User: The target is bS6m, a protein of the small mitochondrial ribosomal subunit in budding yeasts (Saccharomycetales).

Its sequence is: MLYELVAIARVTNPSVVTTEAKAVASTIGKLIIQNRGVVRQIKSIRVGNLPKVMTKDQEQHFQGCKFMMLFDSSTGVQSEILRTLKADPRVIRSMITKVTDKRLAAESSLDKSSK

The starting nanobody is: QVQLQESGGGLVQAGGSLRLSCTTSGFVLSTLTDSWFRQAPGEEREFVGAIFWDDGDTDYADSVKGRFTISRDNAKNTFYLQMNSLKTEDTAVYYCARLIEYSPDYMETVWGQGTQVTVSS

Here is the predicted structure of the unmutated complex.
């Protein structure tokens, strides 16, 4: 099944705003691949001040790095990914959505192979 | 546009060896993960193995552990699947895949077209 992860990683060093996001993305990417999934894309969406102060694990965050991962996995692996993200102190917010647009899922695969 | 091309497939007798190559063309900033998949006729695509270049960690399907090894030659933009002690059940189309960093903000998995491996008894 095709899923989209959107997450906000914390920024602890303003000079290297993507470091924590990259570490989280690497952790999740390995989990996907080791459980026979496929990572299709990873994108950095936005880095900067959060629109409001967000609290996670009783810590306040003023900046964040928002990123997206598009991936294929089983429902069980997707659930483990979300559990891992919710427990990770580097992750301020996380959401995984099932992608139901069959044209998008098929087109991404076909576009890479159809030249 | 980045493209992958497999080569080295063919017919081989059981117990034999074969080395598949996957060559990358086009510009990449780096490659994060190299992997192999296979698909026999009428079956779902199956994971074969992967290597994660950030720490050198590896993972192989149980059916191929100890027989198959992934390696690379960065100077040639190529990575390999060394297949030893081949069995008839290894017969499939083999696909390479690379998780490619195009920029610090964008990474994508690119697939090859596949190469046939046929293991005869």
């Amino acid at each position: 099944m095709l899923y989209e992860l959107v997450a906000i990683a914390r920024v602890t060093n303003p000079s290297v705003v993507t470091t924590e996001a990259k570490a989280v993305a690497s952790t999740i990417g390995k989990l996907i691949i080791q459980n026979r999934g496929v990572v299709r894309q990873i994108k950095s969406i936005r880095v900067g001040n959060l629109p409001k102060v967000m609290t996670k694990d009783q810590e306040q965050h003023f900046q964040g790095c928002k990123f997206m991962m598009l991936f294929d996995s089983s429902t069980g692996v997707q659930s483990e990914i979300l559990r891992t993200l919710k427990a990770d102190p580097r992750v301020i917010r996380s959401m995984i959505t099932k992608v139901t647009d069959k044209r998008l899922a098929a087109e991404s695969s076909l576009d890479k192979s159809s030249k | 546009q980045v493209q992958l091309q497999e080569s080295g497939g063919g017919l081989v007798q059981a117990g034999g060896s074969l080395r598949l190559s996957c060559t990358t063309s086009g510009f990449v900033l780096s490659t994060l993960t190299d992997s192999w998949f296979r698909q026999a006729p009428g079956e779902e695509r199956e994971f074969v193995g992967a290597i994660f270049w950030d720490d050198g960690d590896t993972d192989y399907a149980d059916s191929v552990k100890g027989r198959f090894t992934i390696s690379r030659d960065n100077a040639k933009n190529t990575f390999y699947l060394q297949m030893n002690s081949l069995k008839t059940e290894d017969t499939a189309v083999y696909y390479c895949a690379r998780l490619i960093e195009y920029s610090p903000d964008y990474m994508e998995t690119v697939w090859g077209q596949g190469t046939q491996v046929t293991v005869s008894s």

Where do they meet?

Advisor: All structures and binding effects here are predicted by a model, not measured in experiments. The target site spans a helix bearing K22, S26, K30, I33 and Q34, a loop with R36, a strand from V38 to S44, and a loop from S109 to S113.

With each chain numbered sequentially, the binder's CDR2 faces the helix and target R36, while CDR3 pairs with the strand through backbone hydrogen bonds.

User: What do the binder changes D105T and T109W do?

Advisor: This variant is computed to be strongly unfavorable. Binder D105 pairs its backbone with target S44, while T109 bonds to the backbones of target V39 and R40. Tryptophan may be too bulky there, but the variant cannot be placed reliably, so its contacts are unknown.

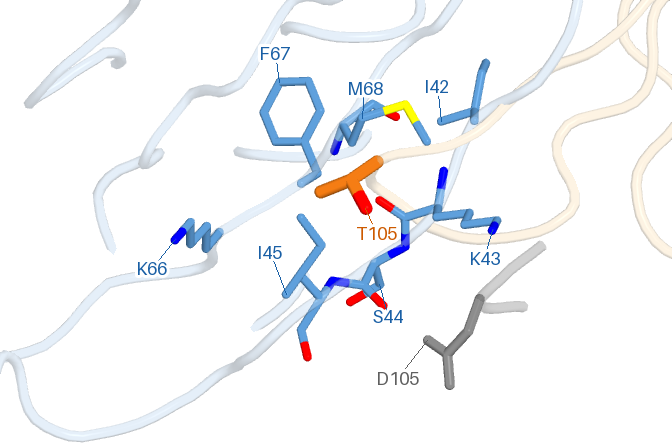
D105T is overlaid on the starting pose near target K43, S44 and F67, with the old side chain gray, the new one orange and target residues blue. These views use one predicted model apiece and draw its polar contacts as dashes; only those that persist from model to model count as bonds in the text.

User: And D105T with T109L?

Advisor: That too is computed to be strongly unfavorable, with no dependable placement on the strand. Leucine lacks threonine's hydroxyl, but both variants share D105T, so position 109 cannot be singled out.

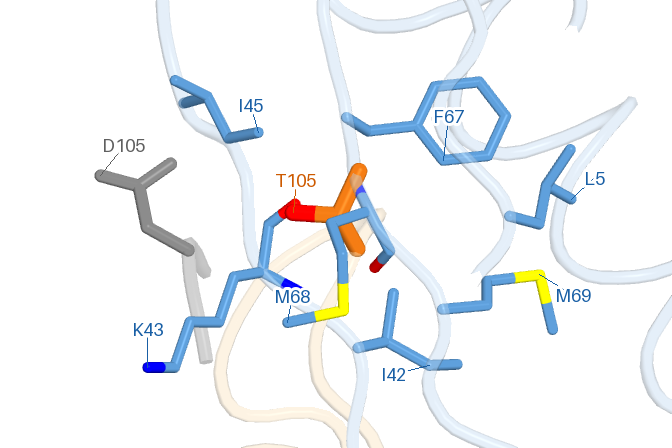
D105T is overlaid on the starting pose near target I42, K43 and F67.

User: What about P104L, D105P and T109P?

Advisor: Together they are computed to be highly unfavorable. Binder P104 only grazes target K22, whereas positions 105 and 109 pair with the strand. Proline has no backbone NH to donate, and relocating prolines could reshape CDR3, though the new geometry is uncertain.

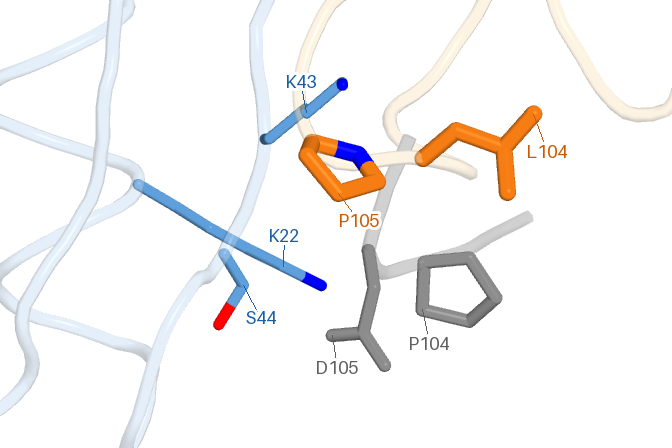
D105P and P104L are overlaid on the starting pose beside target K22, K43 and S44.

User: How does D54W with D105Q fare?

Advisor: It is computed to be unfavorable. Binder D54 has a hydrogen bond to target S26 and a salt bridge to K30, and tryptophan cannot supply that charge. Without a trustworthy structure, neither change can be assigned the loss.

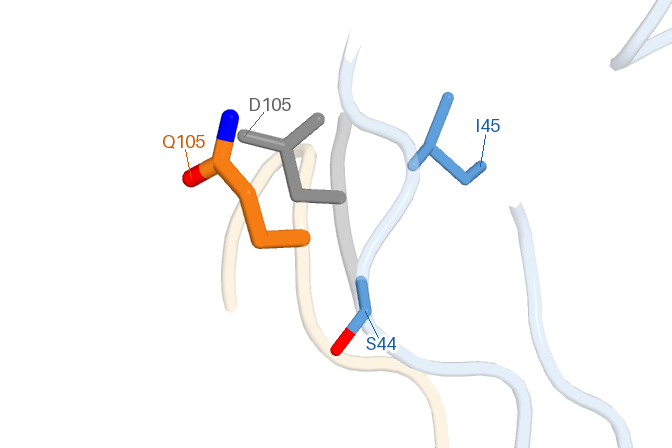
D105Q is shown with target S44 and I45.

User: What happens with T33F and M107I?

Advisor: The pair is computed to be strongly unfavorable. Binder T33 rests against target I33, and binder M107 pairs with target I42. A large ring might crowd the helix, or branching might disturb the pairing, but the variant's position is unresolved.

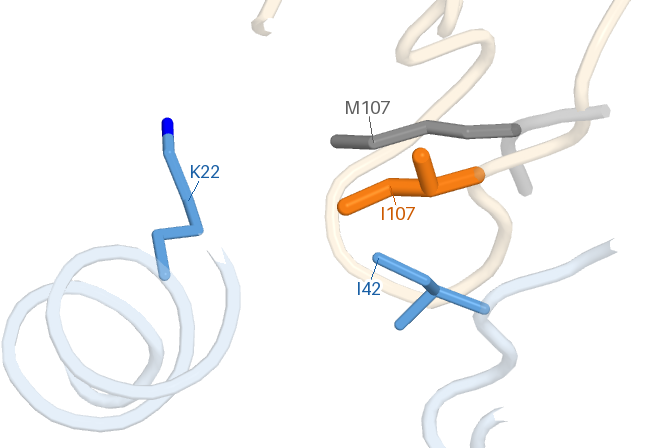
M107I is shown with target K22 and I42.

User: And D59N with L99I?

Advisor: Although conservative, these changes are computed to be very unfavorable. Asparagine removes the charge behind binder D59's salt bridge to target R36, while binder L99 only brushes target V39. The lost charge is a possible cause, with no reliable new contacts to confirm it.

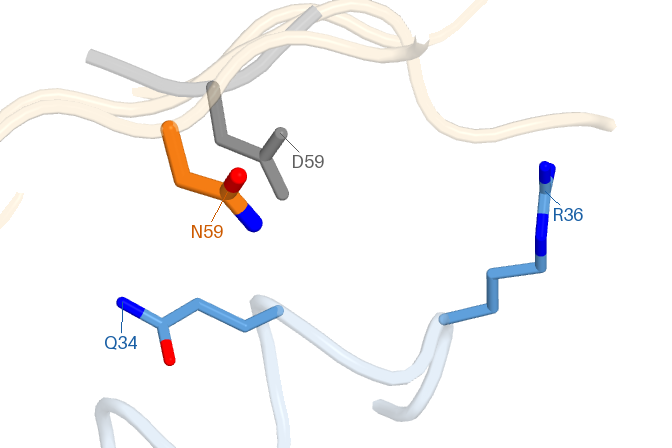
D59N appears beside target Q34 and R36.

User: What do T33I and A50M give?

Advisor: The result is computed to be strongly unfavorable. Both original residues lie by target I33, with binder A50 in marginal contact. Enlarging both may overfill that space, although the model settles on no clear arrangement.

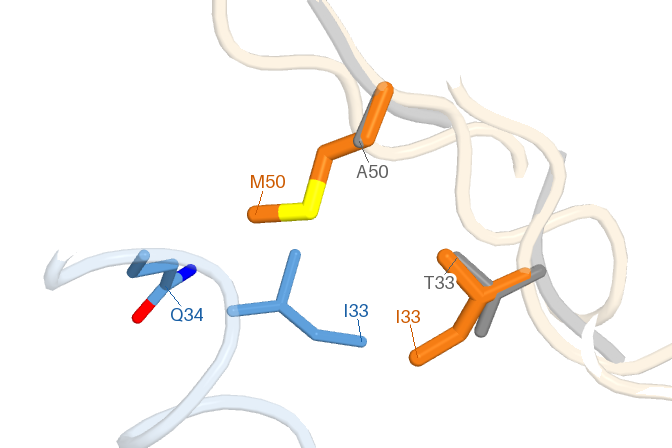
A50M and T33I are overlaid on the starting pose near target I33 and Q34.

User: How about D54H, Y106W and T109E?

Advisor: This combination is computed to be highly unfavorable. It alters the acid facing target K30, the tyrosine lying against target Q41 and K43, and the threonine bonded to the strand. The resulting complex is too uncertain to show which matters most.

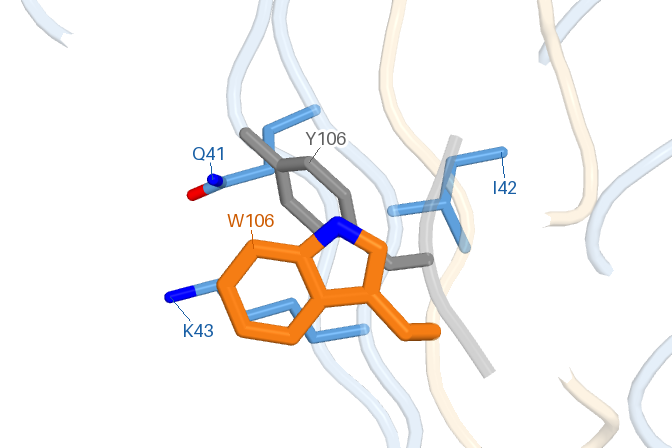
Y106W is shown with target Q41, I42 and K43.

User: And T33R, D55E and D57T?

Advisor: These are computed to be strongly unfavorable, so the start remains the best design so far. There, binder D55 forms a salt bridge with target K30, and D57 a hydrogen bond with target Q34. No credible placement emerges, but a long, charged arginine may suit target I33 poorly.

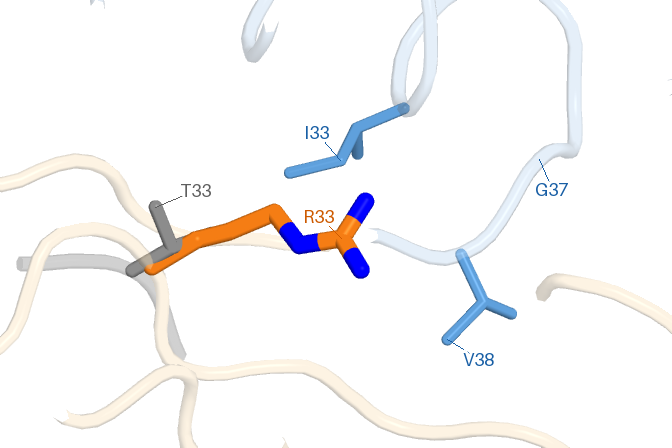
T33R is overlaid on the starting pose near target I33, G37 and V38.

User: What about E108G with T109P?

Advisor: This is computed to be roughly neutral and is not kept. Binder position 108 touches the strand only lightly either way, while P109 trades threonine's hydrogen bonds for packing against target V39, R40 and Q41. The binder shifts, losing bonds to target S26 and S44 but gaining a salt bridge from E101 to target K22 and a backbone hydrogen bond from P104 to target T18. These may offset each other, so T109 appears replaceable in some settings.

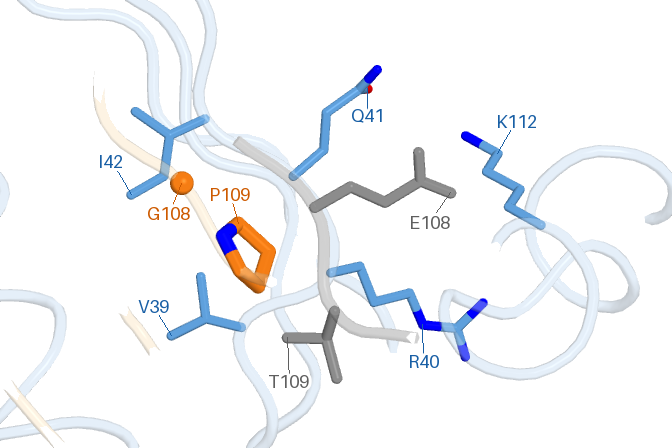
T109P and E108G are shown with target V39 through I42 and K112.

User: What do T33A and D57E do?

Advisor: They are computed to be favorable, and this becomes the best design so far. Binder A33 only skims target I33, and E57 exchanges aspartate's hydrogen bond to target Q34 for a salt bridge with K30. Binder Y60, L99 and E101 gain contacts with target R36, V39 and K22, respectively, while D54's bond to target S26 and W111's packing against target V38 disappear. Less bulk at 33 and longer reach at 57 may help the binder settle, but their effects are not separated.

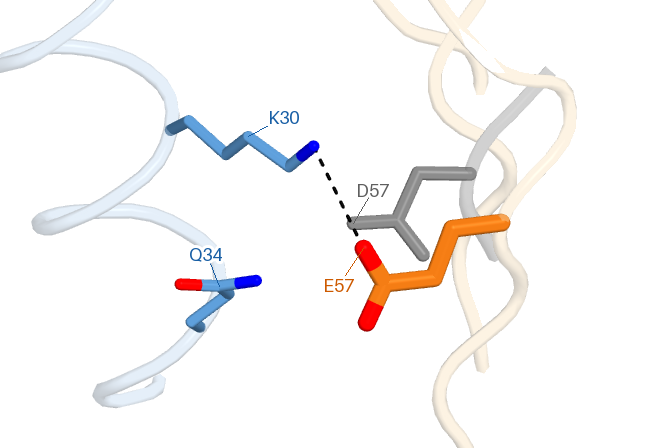
D57E is shown with target K30 and Q34.

User: On that design, what about D55A and Y106F?

Advisor: This pair is computed to be favorable and is carried forward. Binder A55 gives up the salt bridge to target K30. F106 loses tyrosine's hydrogen bond to target Q41 but still lies against Q41 and K43. Meanwhile, binder E108 bonds to target Q41, and binder L32 meets target S26. The ring may matter more than its hydroxyl, and the acid at 55 may be redundant beside binder D54 and E57.

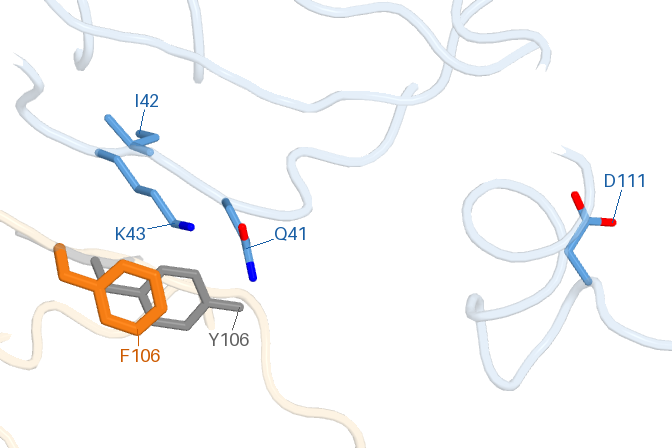
Y106F appears with target Q41, I42, K43 and D111.

User: And adding Y102L, D105Q and E108R?

Advisor: The variant is computed to be favorable and becomes the best design so far. Binder position 102 has no persistent target contact before or after. Q105 preserves the backbone pairing with target S44, and R108 stays against target Q41 without glutamate's hydrogen bond. These contacts do not explain the gain.

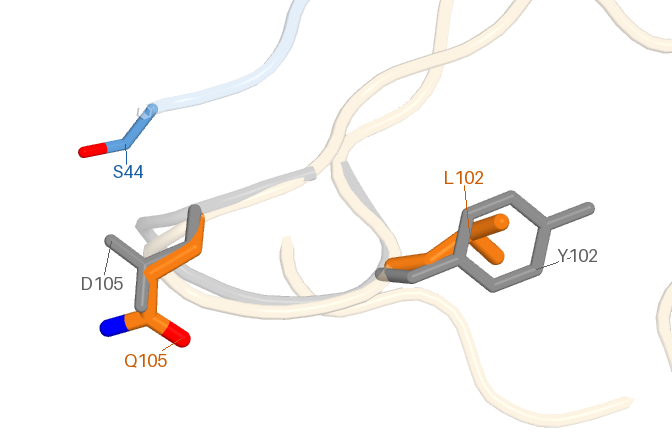
D105Q and Y102L are shown with target S44.

User: How do D59G, Q105L and R108Y compare?

Advisor: They are computed to make little difference and are not retained. Binder L105 keeps the backbone pairing and adds packing against target T18, A21, K22 and F67. However, the binder moves, G59 loses the salt bridge to target R36, and Y108 only grazes the strand. Binder Y60's bond to target R36 also goes. The added packing may balance these losses.

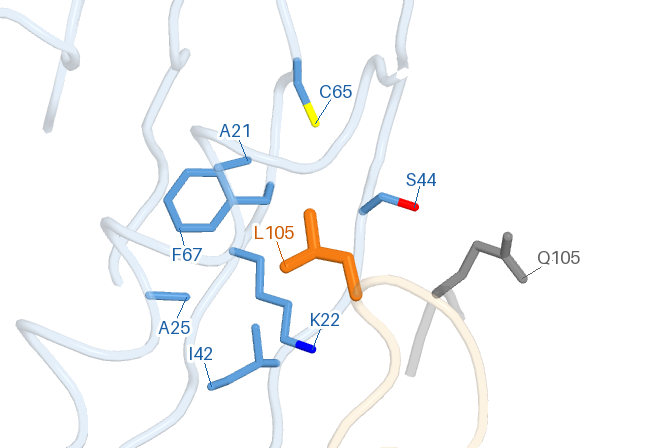
Q105L is shown among target A21, K22, S44 and F67.

User: What about D54S, D59S and M107L?

Advisor: That set is computed to be unfavorable and is dropped. Binder L107 keeps methionine's contacts with target I42, but the serines forfeit salt bridges to target K30 and R36. In the shifted complex, binder S59 bonds to target Q34's backbone and binder D62 takes up target R36, while E101 loses target K22. Poorer charge pairing overall is a plausible explanation.

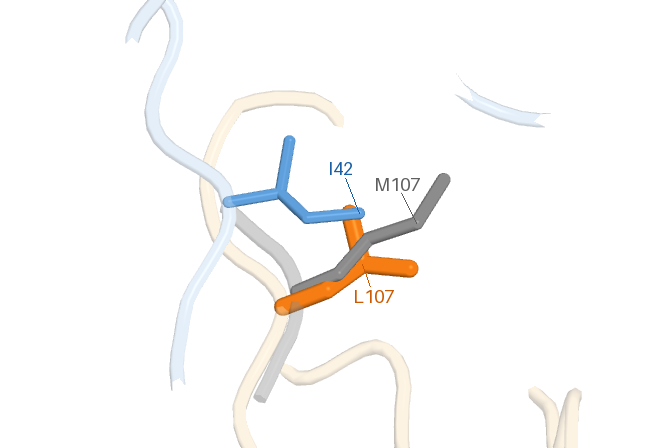
M107L is shown beside target I42.

User: And E57Q with Q105H?

Advisor: The effect is computed to be about neutral, so neither is kept. Binder E57, which in the best design so far reaches both target K30 and Q34, gives way to a glutamine with just a hydrogen bond to K30. H105 retains the backbone pairing and adds a hydrogen bond to target S44, perhaps compensating.

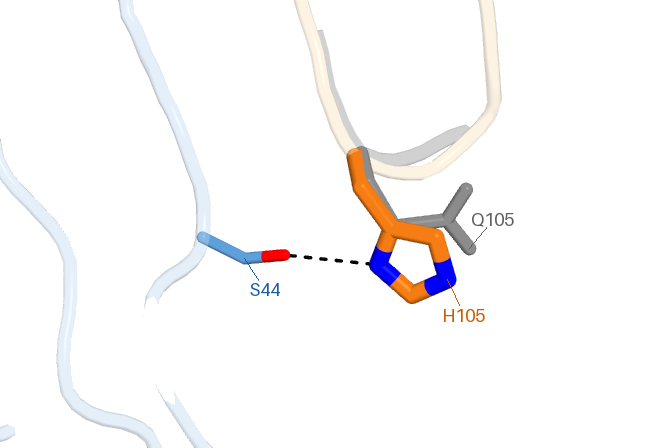
Q105H is shown beside target S44.

User: Which design is best overall?

Advisor: The one carrying T33A, D55A, D57E, Y102L, D105Q, Y106F and E108R, which is computed to be far more favorable than the start and has a confidently predicted interface.

Its sequence is: QVQLQESGGGLVQAGGSLRLSCTTSGFVLSTLADSWFRQAPGEEREFVGAIFWDAGETDYADSVKGRFTISRDNAKNTFYLQMNSLKTEDTAVYYCARLIELSPQFMRTVWGQGTQVTVSS

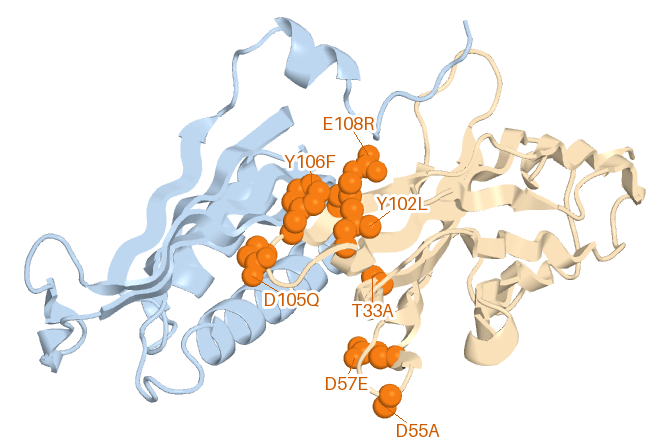
The whole final complex shows the target in pale blue and the binder in pale orange, with side chains that differ from the start as orange spheres.

User: What does this target want from a binder?

Advisor: The predictions favor a CDR3 whose backbone at 105, 107 and 109 pairs with target S44, I42 and R40. Binder position 105 accommodates glutamine, leucine or histidine. The best design has methionine at 107, threonine at 109, and a phenyl ring at 106 against target Q41 and K43.

They also favor acids facing the target's basic residues: binder D54 and E57 at K30, D59 at R36, and E101 at K22. Binder F52 provides aromatic packing along the helix, with a small residue nearby at 33.

The changes to avoid are added bulk at binder position 33, removal of the acid at 54, and uncompensated loss of strand pairing or of the salt bridge to target R36. Because every variant combines changes, these preferences for individual positions remain inferences.